Interviewer: What surface does this binder cover?

Designer: A patch of helix and neighbouring loops, mixing exposed hydrophobic side chains with acids and arginines. The target is a response regulatory domain-containing protein from Alphaproteobacteria. All structures and effects here come from computed predictions of the interface, not measurements.

Interviewer: The target sequence is: MNDLTQTRLLAGRAILVVEDQYVIAEELAQLLLQLGAQVIGPFARVDIDLAAQPRPDAALLDIHLRGRPVFALADRLRAEGVPLLFLTGYDASVLPPAYRDLPWLSKPVDARQLATALAGLLGAGEAG

The starting 64-residue minibinder is: MRRLREIFEESGNYQAVRDFLRREAPDLESARRLYAELEAEGRPEDEDWRNVLAAVRHYRRLLQ

Predicted structure:
Amino acid sequence: MNDLTQTRLLAGRAILVVEDQYVIAEELAQLLLQLGAQVIGPFARVDIDLAAQPRPDAALLDIHLRGRPVFALADRLRAEGVPLLFLTGYDASVLPPAYRDLPWLSKPVDARQLATALAGLLGAGEAG
Amino acid sequence: MRRLREIFEESGNYQAVRDFLRREAPDLESARRLYAELEAEGRPEDEDWRNVLAAVRHYRRLLQ
Repeated sequence: MNDLTQTRLLAGRAILVVEDQYVIAEELAQLLLQLGAQVIGPFARVDIDLAAQPRPDAALLDIHLRGRPVFALADRLRAEGVPLLFLTGYDASVLPPAYRDLPWLSKPVDARQLATALAGLLGAGEAG
Repeated sequence: MRRLREIFEESGNYQAVRDFLRREAPDLESARRLYAELEAEGRPEDEDWRNVLAAVRHYRRLLQ
């Protein structure tokens, strides 16, 4: 009887996940699935053929990816109207100025914080 | 046959890793064999290798 509760906060939503460490990516994917979301990826790198994926309703992006910075992908997603949530192992001061006003969460990710942040982001993104 | 690490290196897509595992390592014995093959590659400085090894270890545990 969970469709009368908050367990379906992300039901019907597709969330892109970019995180290079498998255990973290899998934990994120499992949390999202528990909240009713479809998971796109997770992807370990930013070289994603976005046209080959379902359109994400939001993107969860680790800023500490190995190799190329996540911010080129972030720019592409923003240009397509996809709301962004960043993950960091450090404080937000490592974010470029253009991204410091965007939402972020510290790792390790708390399930309640993730659910609240994404639900708020999806409501704000849809409102425009 | 292509190795799992090579599939992951091409795409960076953990869903492709899961699809490979379900197709090629459907039981505990085959998952153990795959893990041993990956471990024998011995690339501890390679983050992709470490990530794939962790993925197969996790998958193997789910089969137990």

How do they meet?

Designer: Binder Y14, on helix 2, lies among target Y22, A25, P42 and A44, while helix 4 meets target D20, Y22, R45 and R66. This design is our first reference, meaning the best so far, from which each variant is made and against which it is judged.

Interviewer: What does V17->P do in the binder?

Designer: The prediction is essentially unchanged, so valine stays. It has no steady target contact from its place in helix 2, and proline only grazes target Y22. Nearby contacts are traded: binder F8 moves from target A44 to Y22, while binder H58 leaves that ring.

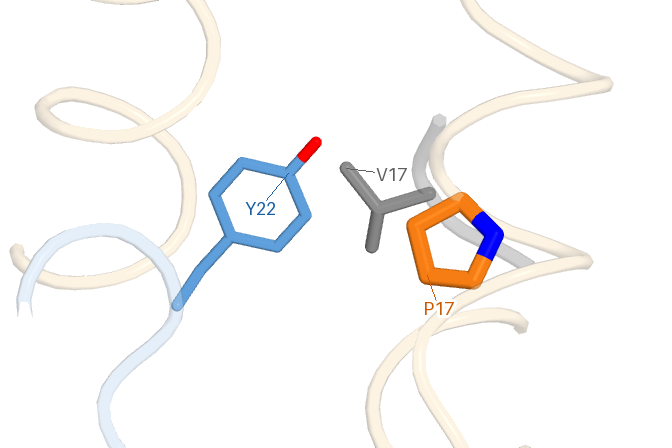
V17->P beside target Y22, with the old binder overlaid on the new pose, the old side chain gray, the new one orange and target residues blue. Here and below, any dashes link polar atoms that lie close in one sampled model; the discussion ignores those that don't recur across predictions.

Interviewer: And F8->Y + N13->Q + Y14->M?

Designer: That variant comes out behind in the prediction. In the reference, binder F8 rests against target A44, binder N13 against target F43, and binder Y14 hydrogen-bonds to the target backbone. The variant cannot be placed reliably, so its contacts are unknown and no single edit takes the blame.

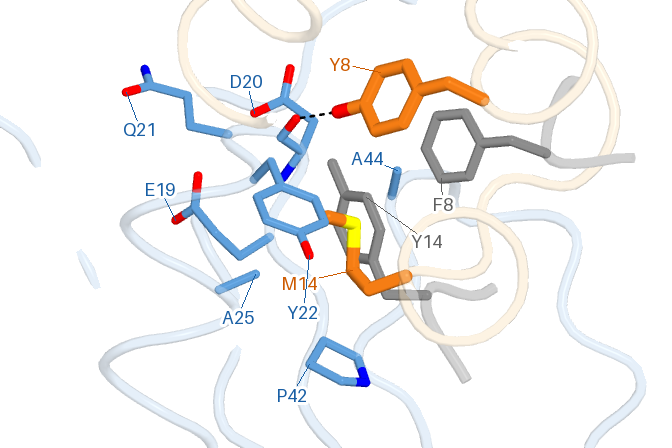
Y14->M and F8->Y, with target residues including Y22, P42 and A44.

Interviewer: What about G12->E + Y14->N + A54->Y?

Designer: It comes out level and is not kept. Binder E12 preserves the backbone hydrogen bond to target A44. Binder N14 gives up the tyrosine's backbone bonds but still touches target Y22 and hydrogen-bonds to target E26, while binder Y54 brushes target V23. The new contacts may offset the losses.

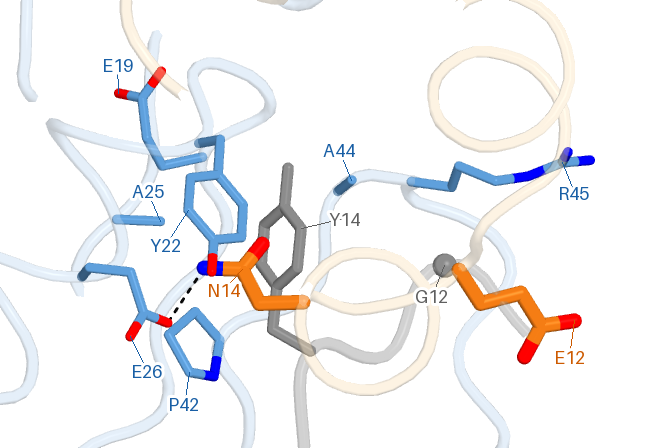
Y14->N and G12->E, with target residues including Y22, E26 and A44.

Interviewer: How does A55->K fare?

Designer: It is expected to hurt. Binder A55, on helix 4, sits against target Y22, and with lysine no dependable arrangement emerges. A long, charged side chain probably fits poorly where a methyl group meets the ring.

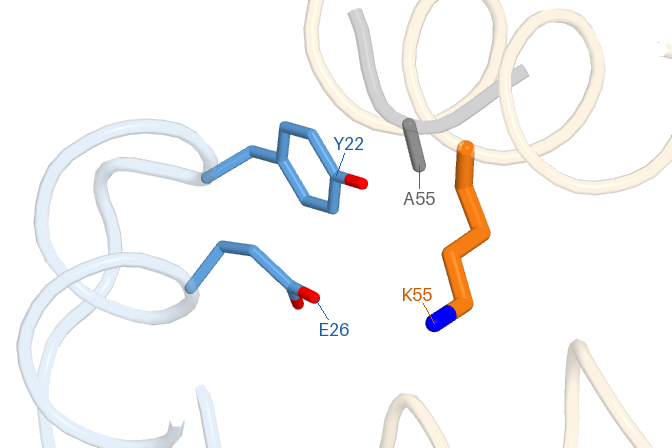
A55->K, with target Y22 and E26.

Interviewer: And H58->Y, further along that helix?

Designer: The calculation strongly favors it, and it becomes the reference. Histidine leans on target Y22, whereas tyrosine lies across target V23, E26 and E27. Its larger ring plausibly covers the valine and the glutamates' carbon stems. Meanwhile binder F8 and V17 settle against target Y22, and the salt bridge from binder D48 to target R45 disappears.

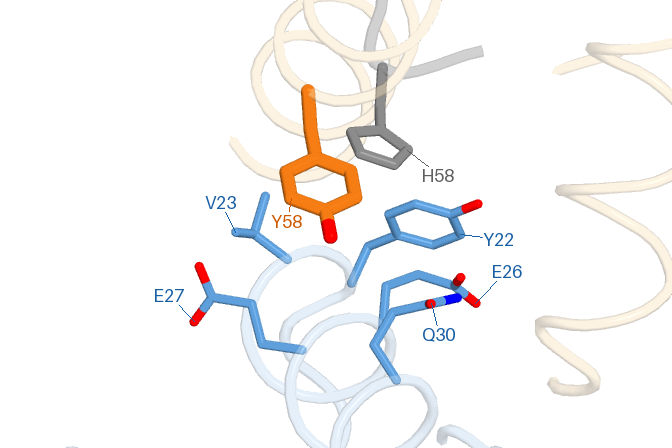
H58->Y, with target Y22, V23, E26, E27 and Q30.

Interviewer: What happens with S11->T + Y14->F + N51->S?

Designer: The calculation disfavors it. Binder T11 makes only glancing contact. Binder F14 occupies the tyrosine's site but, lacking the hydroxyl, loses the hydrogen bond to the backbone of target D20. Binder S51 loses asparagine's bonds to the target backbone at D20 and Y22. Either polar loss could matter.

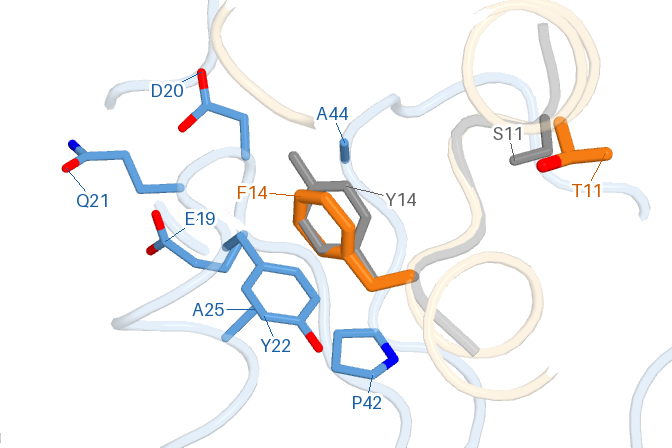
Y14->F and S11->T, with target residues including D20, Y22 and P42.

Interviewer: And S11->T + S30->A + Y59->R?

Designer: This comes out ahead in the prediction, and all three edits enter the reference. Binder T11, in a loop, skims target R45 as serine does, and binder positions 30 and 59 have no steady target contact before or after. Binder L21 now reaches target Y22, but the contacts don't reveal which edit helps.

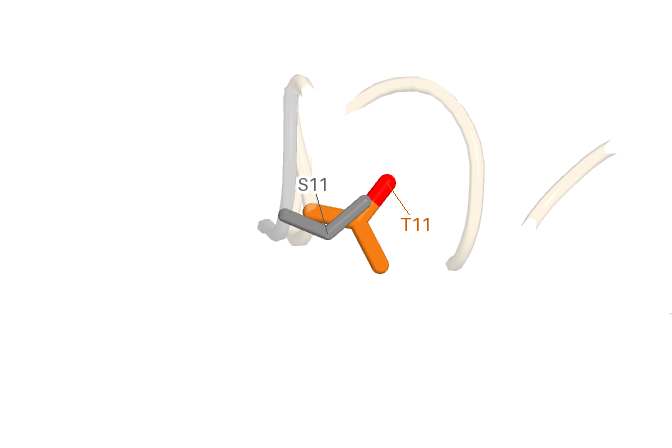
S11->T, with no target residue near enough to draw.

Interviewer: What of E10->R + N13->H + Y14->H?

Designer: Together they are expected to hurt. Binder R10 gains a backbone hydrogen bond with target R45, but binder H13 loses contact with target F43. Binder H14 bonds to the target backbone at E19 instead of D20 and drops the main-chain link to target P42. The hold on these target loops may be poorer.

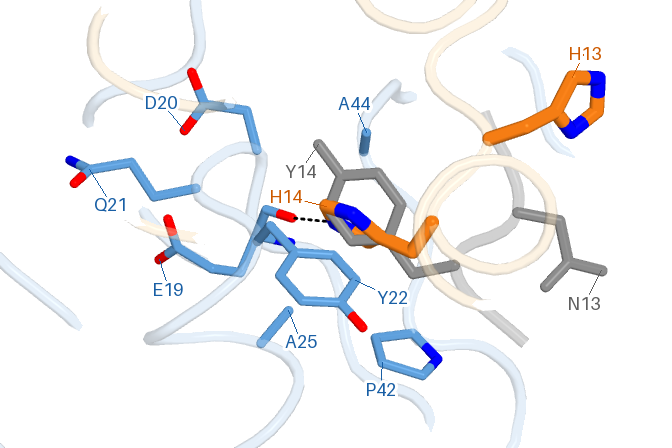
Y14->H and N13->H, with target residues including E19, D20 and P42.

Interviewer: What does N51->S do alone?

Designer: It falls behind in the prediction. Asparagine on helix 4 hydrogen-bonds to the target backbone at D20 and Y22, while serine bonds to target R66 instead. Binder F8 and L21 also leave target Y22. The amide's reach seems to help align the binder, and its loss could account for the earlier result involving serine here.

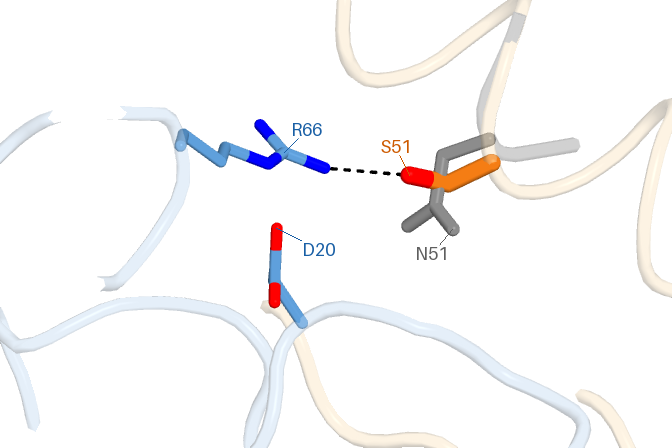
N51->S, with target D20 and R66 and the old binder overlaid on the new pose.

Interviewer: And N13->S + N51->G + Y58->L?

Designer: That is heavily disfavored by the calculation. Binder S13 still meets target F43, but binder G51 has no side chain to bond with, and binder L58 retreats from target V23, E26 and E27 to Y22. Disturbing both helix 4 attachments probably explains the size of the drop.

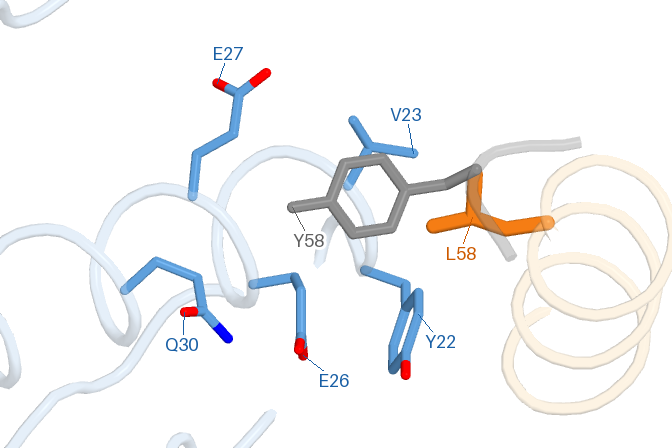
Y58->L, with target Y22, V23, E26, E27 and Q30.

Interviewer: How about E9->D + E10->S + A54->E?

Designer: It comes out far behind in the prediction. The two helix 1 positions keep their contacts with target R45. Binder E54 presses on target V23, which alanine scarcely reaches, and binder N51 loses its bond to target Y22. An added acid near this acidic target helix may be unwelcome, though that edit is not isolated.

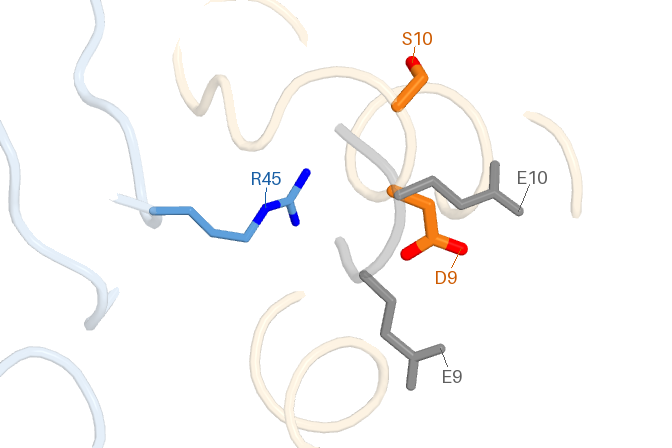
E9->D and E10->S, with target R45.

Interviewer: What follows from T11->A + Q15->T + N51->T?

Designer: They are expected to hurt considerably. Binder T15 gains a hydrogen bond to the backbone of target G41, but binder A11 loses a faint contact with target R45, and binder T51 lacks asparagine's backbone bonds. That fits the idea that a short hydroxyl side chain cannot replace this amide.

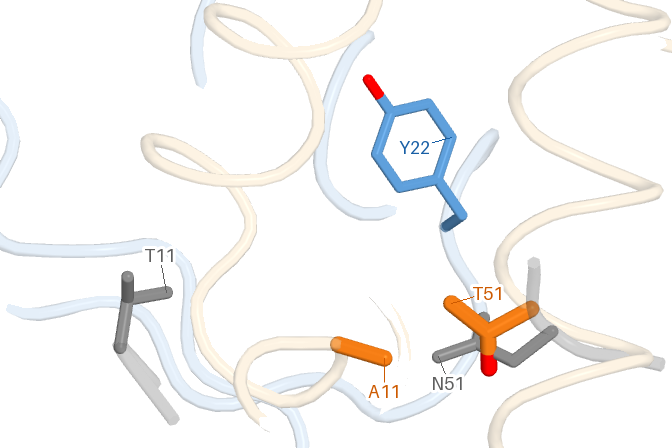
N51->T and T11->A, with target Y22 and the old binder overlaid on the new pose.

Interviewer: And A55->V?

Designer: The calculation strongly disfavors it. Alanine sits against target Y22, and with valine the binder has no reliable placement. Since a modest hydrophobic replacement loses, as lysine does, the likely constraint is space.

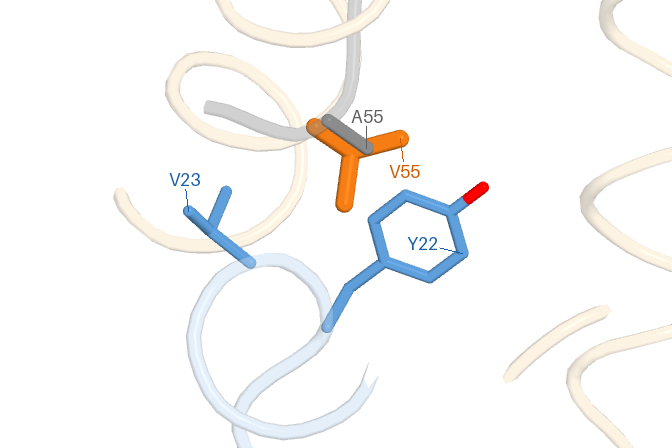
A55->V, with target Y22 and V23.

Interviewer: What about R60->I?

Designer: It makes no appreciable difference to the prediction, so arginine stays. Neither side chain at this helix 4 position steadily engages the target.

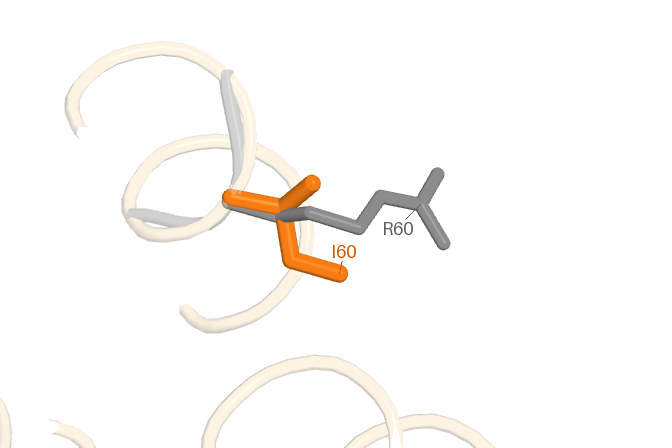
R60->I, with no target residue within drawing range.

Interviewer: How does G12->I + Y14->R + A55->F do?

Designer: It lands far behind in the prediction. The original residues meet target D20, Y22, A25, P42 and A44, but the variant's position is too uncertain to describe new contacts. Crowding at binder position 55 is a plausible cause, although the other edits may contribute.

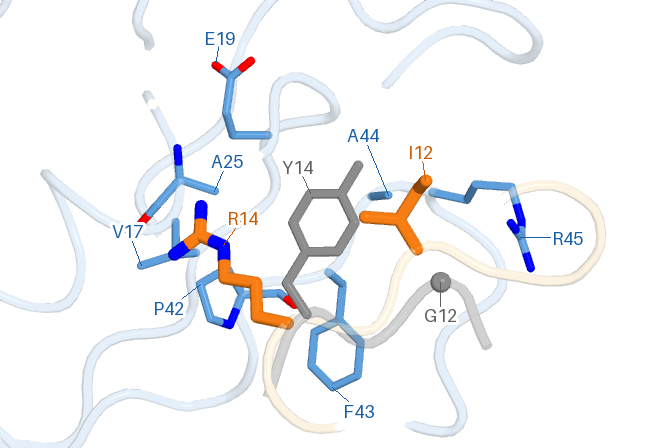
Y14->R and G12->I overlaid on the earlier design's pose, with target residues including E19, P42, F43 and A44.

Interviewer: And L4->V?

Designer: It is expected to help, and it joins the reference. Neither residue at this helix 1 position has steady target contact, and binder E9 loses its backbone hydrogen bond with target R45. The contacts don't explain the gain.

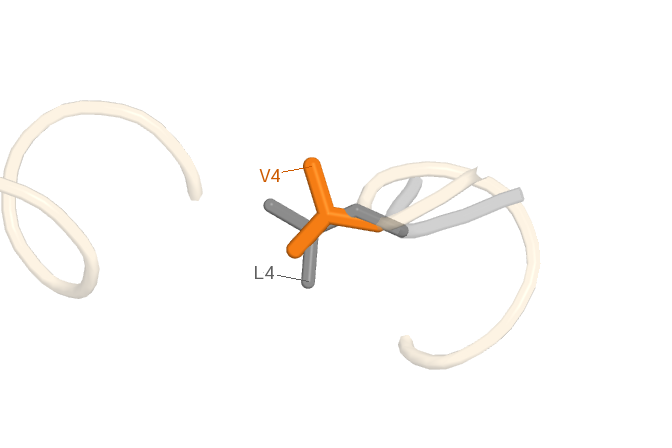
L4->V, with no target residue close enough to show.

Interviewer: What does Y14->W + R18->M + E47->Q give?

Designer: A variant the calculation disfavors. Binder W14 keeps the tyrosine's packing but shifts a hydrogen bond from target D20 to E19. Binder M18 loses the salt bridge to target E26, and binder Q47 the one to target R66. Binder F8, V17 and L21 also leave target Y22. Lost charge pairing, the bulkier ring or both could be responsible.

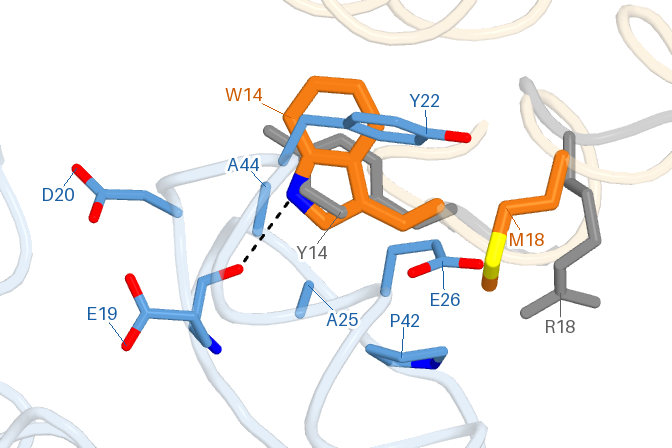
Y14->W and R18->M, with target residues including E19, Y22 and E26.

Interviewer: Which design is best overall?

Designer: The one carrying L4->V + S11->T + S30->A + H58->Y + Y59->R. It comes out far ahead of the start, with a confidently predicted interface.

Its sequence is: MRRVREIFEETGNYQAVRDFLRREAPDLEAARRLYAELEAEGRPEDEDWRNVLAAVRYRRRLLQ

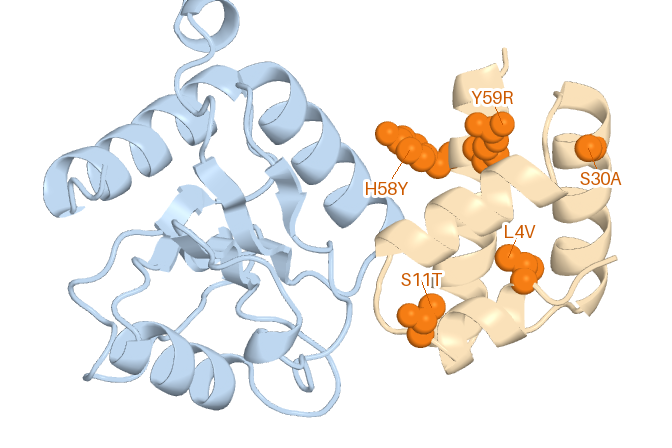
The whole final complex, with the target pale blue, the binder pale orange and side chains that differ from the start as orange spheres.

Interviewer: So what does this target want from a binder?

Designer: The predictions favor surrounding target Y22 with binder F8, Y14, V17, L21 and a small alanine at 55. They favor tyrosine at binder position 58, across target V23, E26 and E27, and asparagine at 51, whose amide reaches the target backbone.

Binder Y14 combines ring packing with backbone hydrogen bonds, though it changes only alongside other edits, and one variant with asparagine there holds level. Around this centre, binder G12 and N13 meet target A44 and F43, binder R18 pairs with target E26, and binder E47 and D48 pair with target R66. Their separate contributions remain uncertain.

The predictions argue against enlarging binder position 55 or shortening 51 and, more tentatively, against an acid at 54 or neutralizing 18 and 47. An extra salt bridge is no guarantee either: binder D48 regains target R45 in several disfavored variants, each time as binder F8 slips away from target Y22.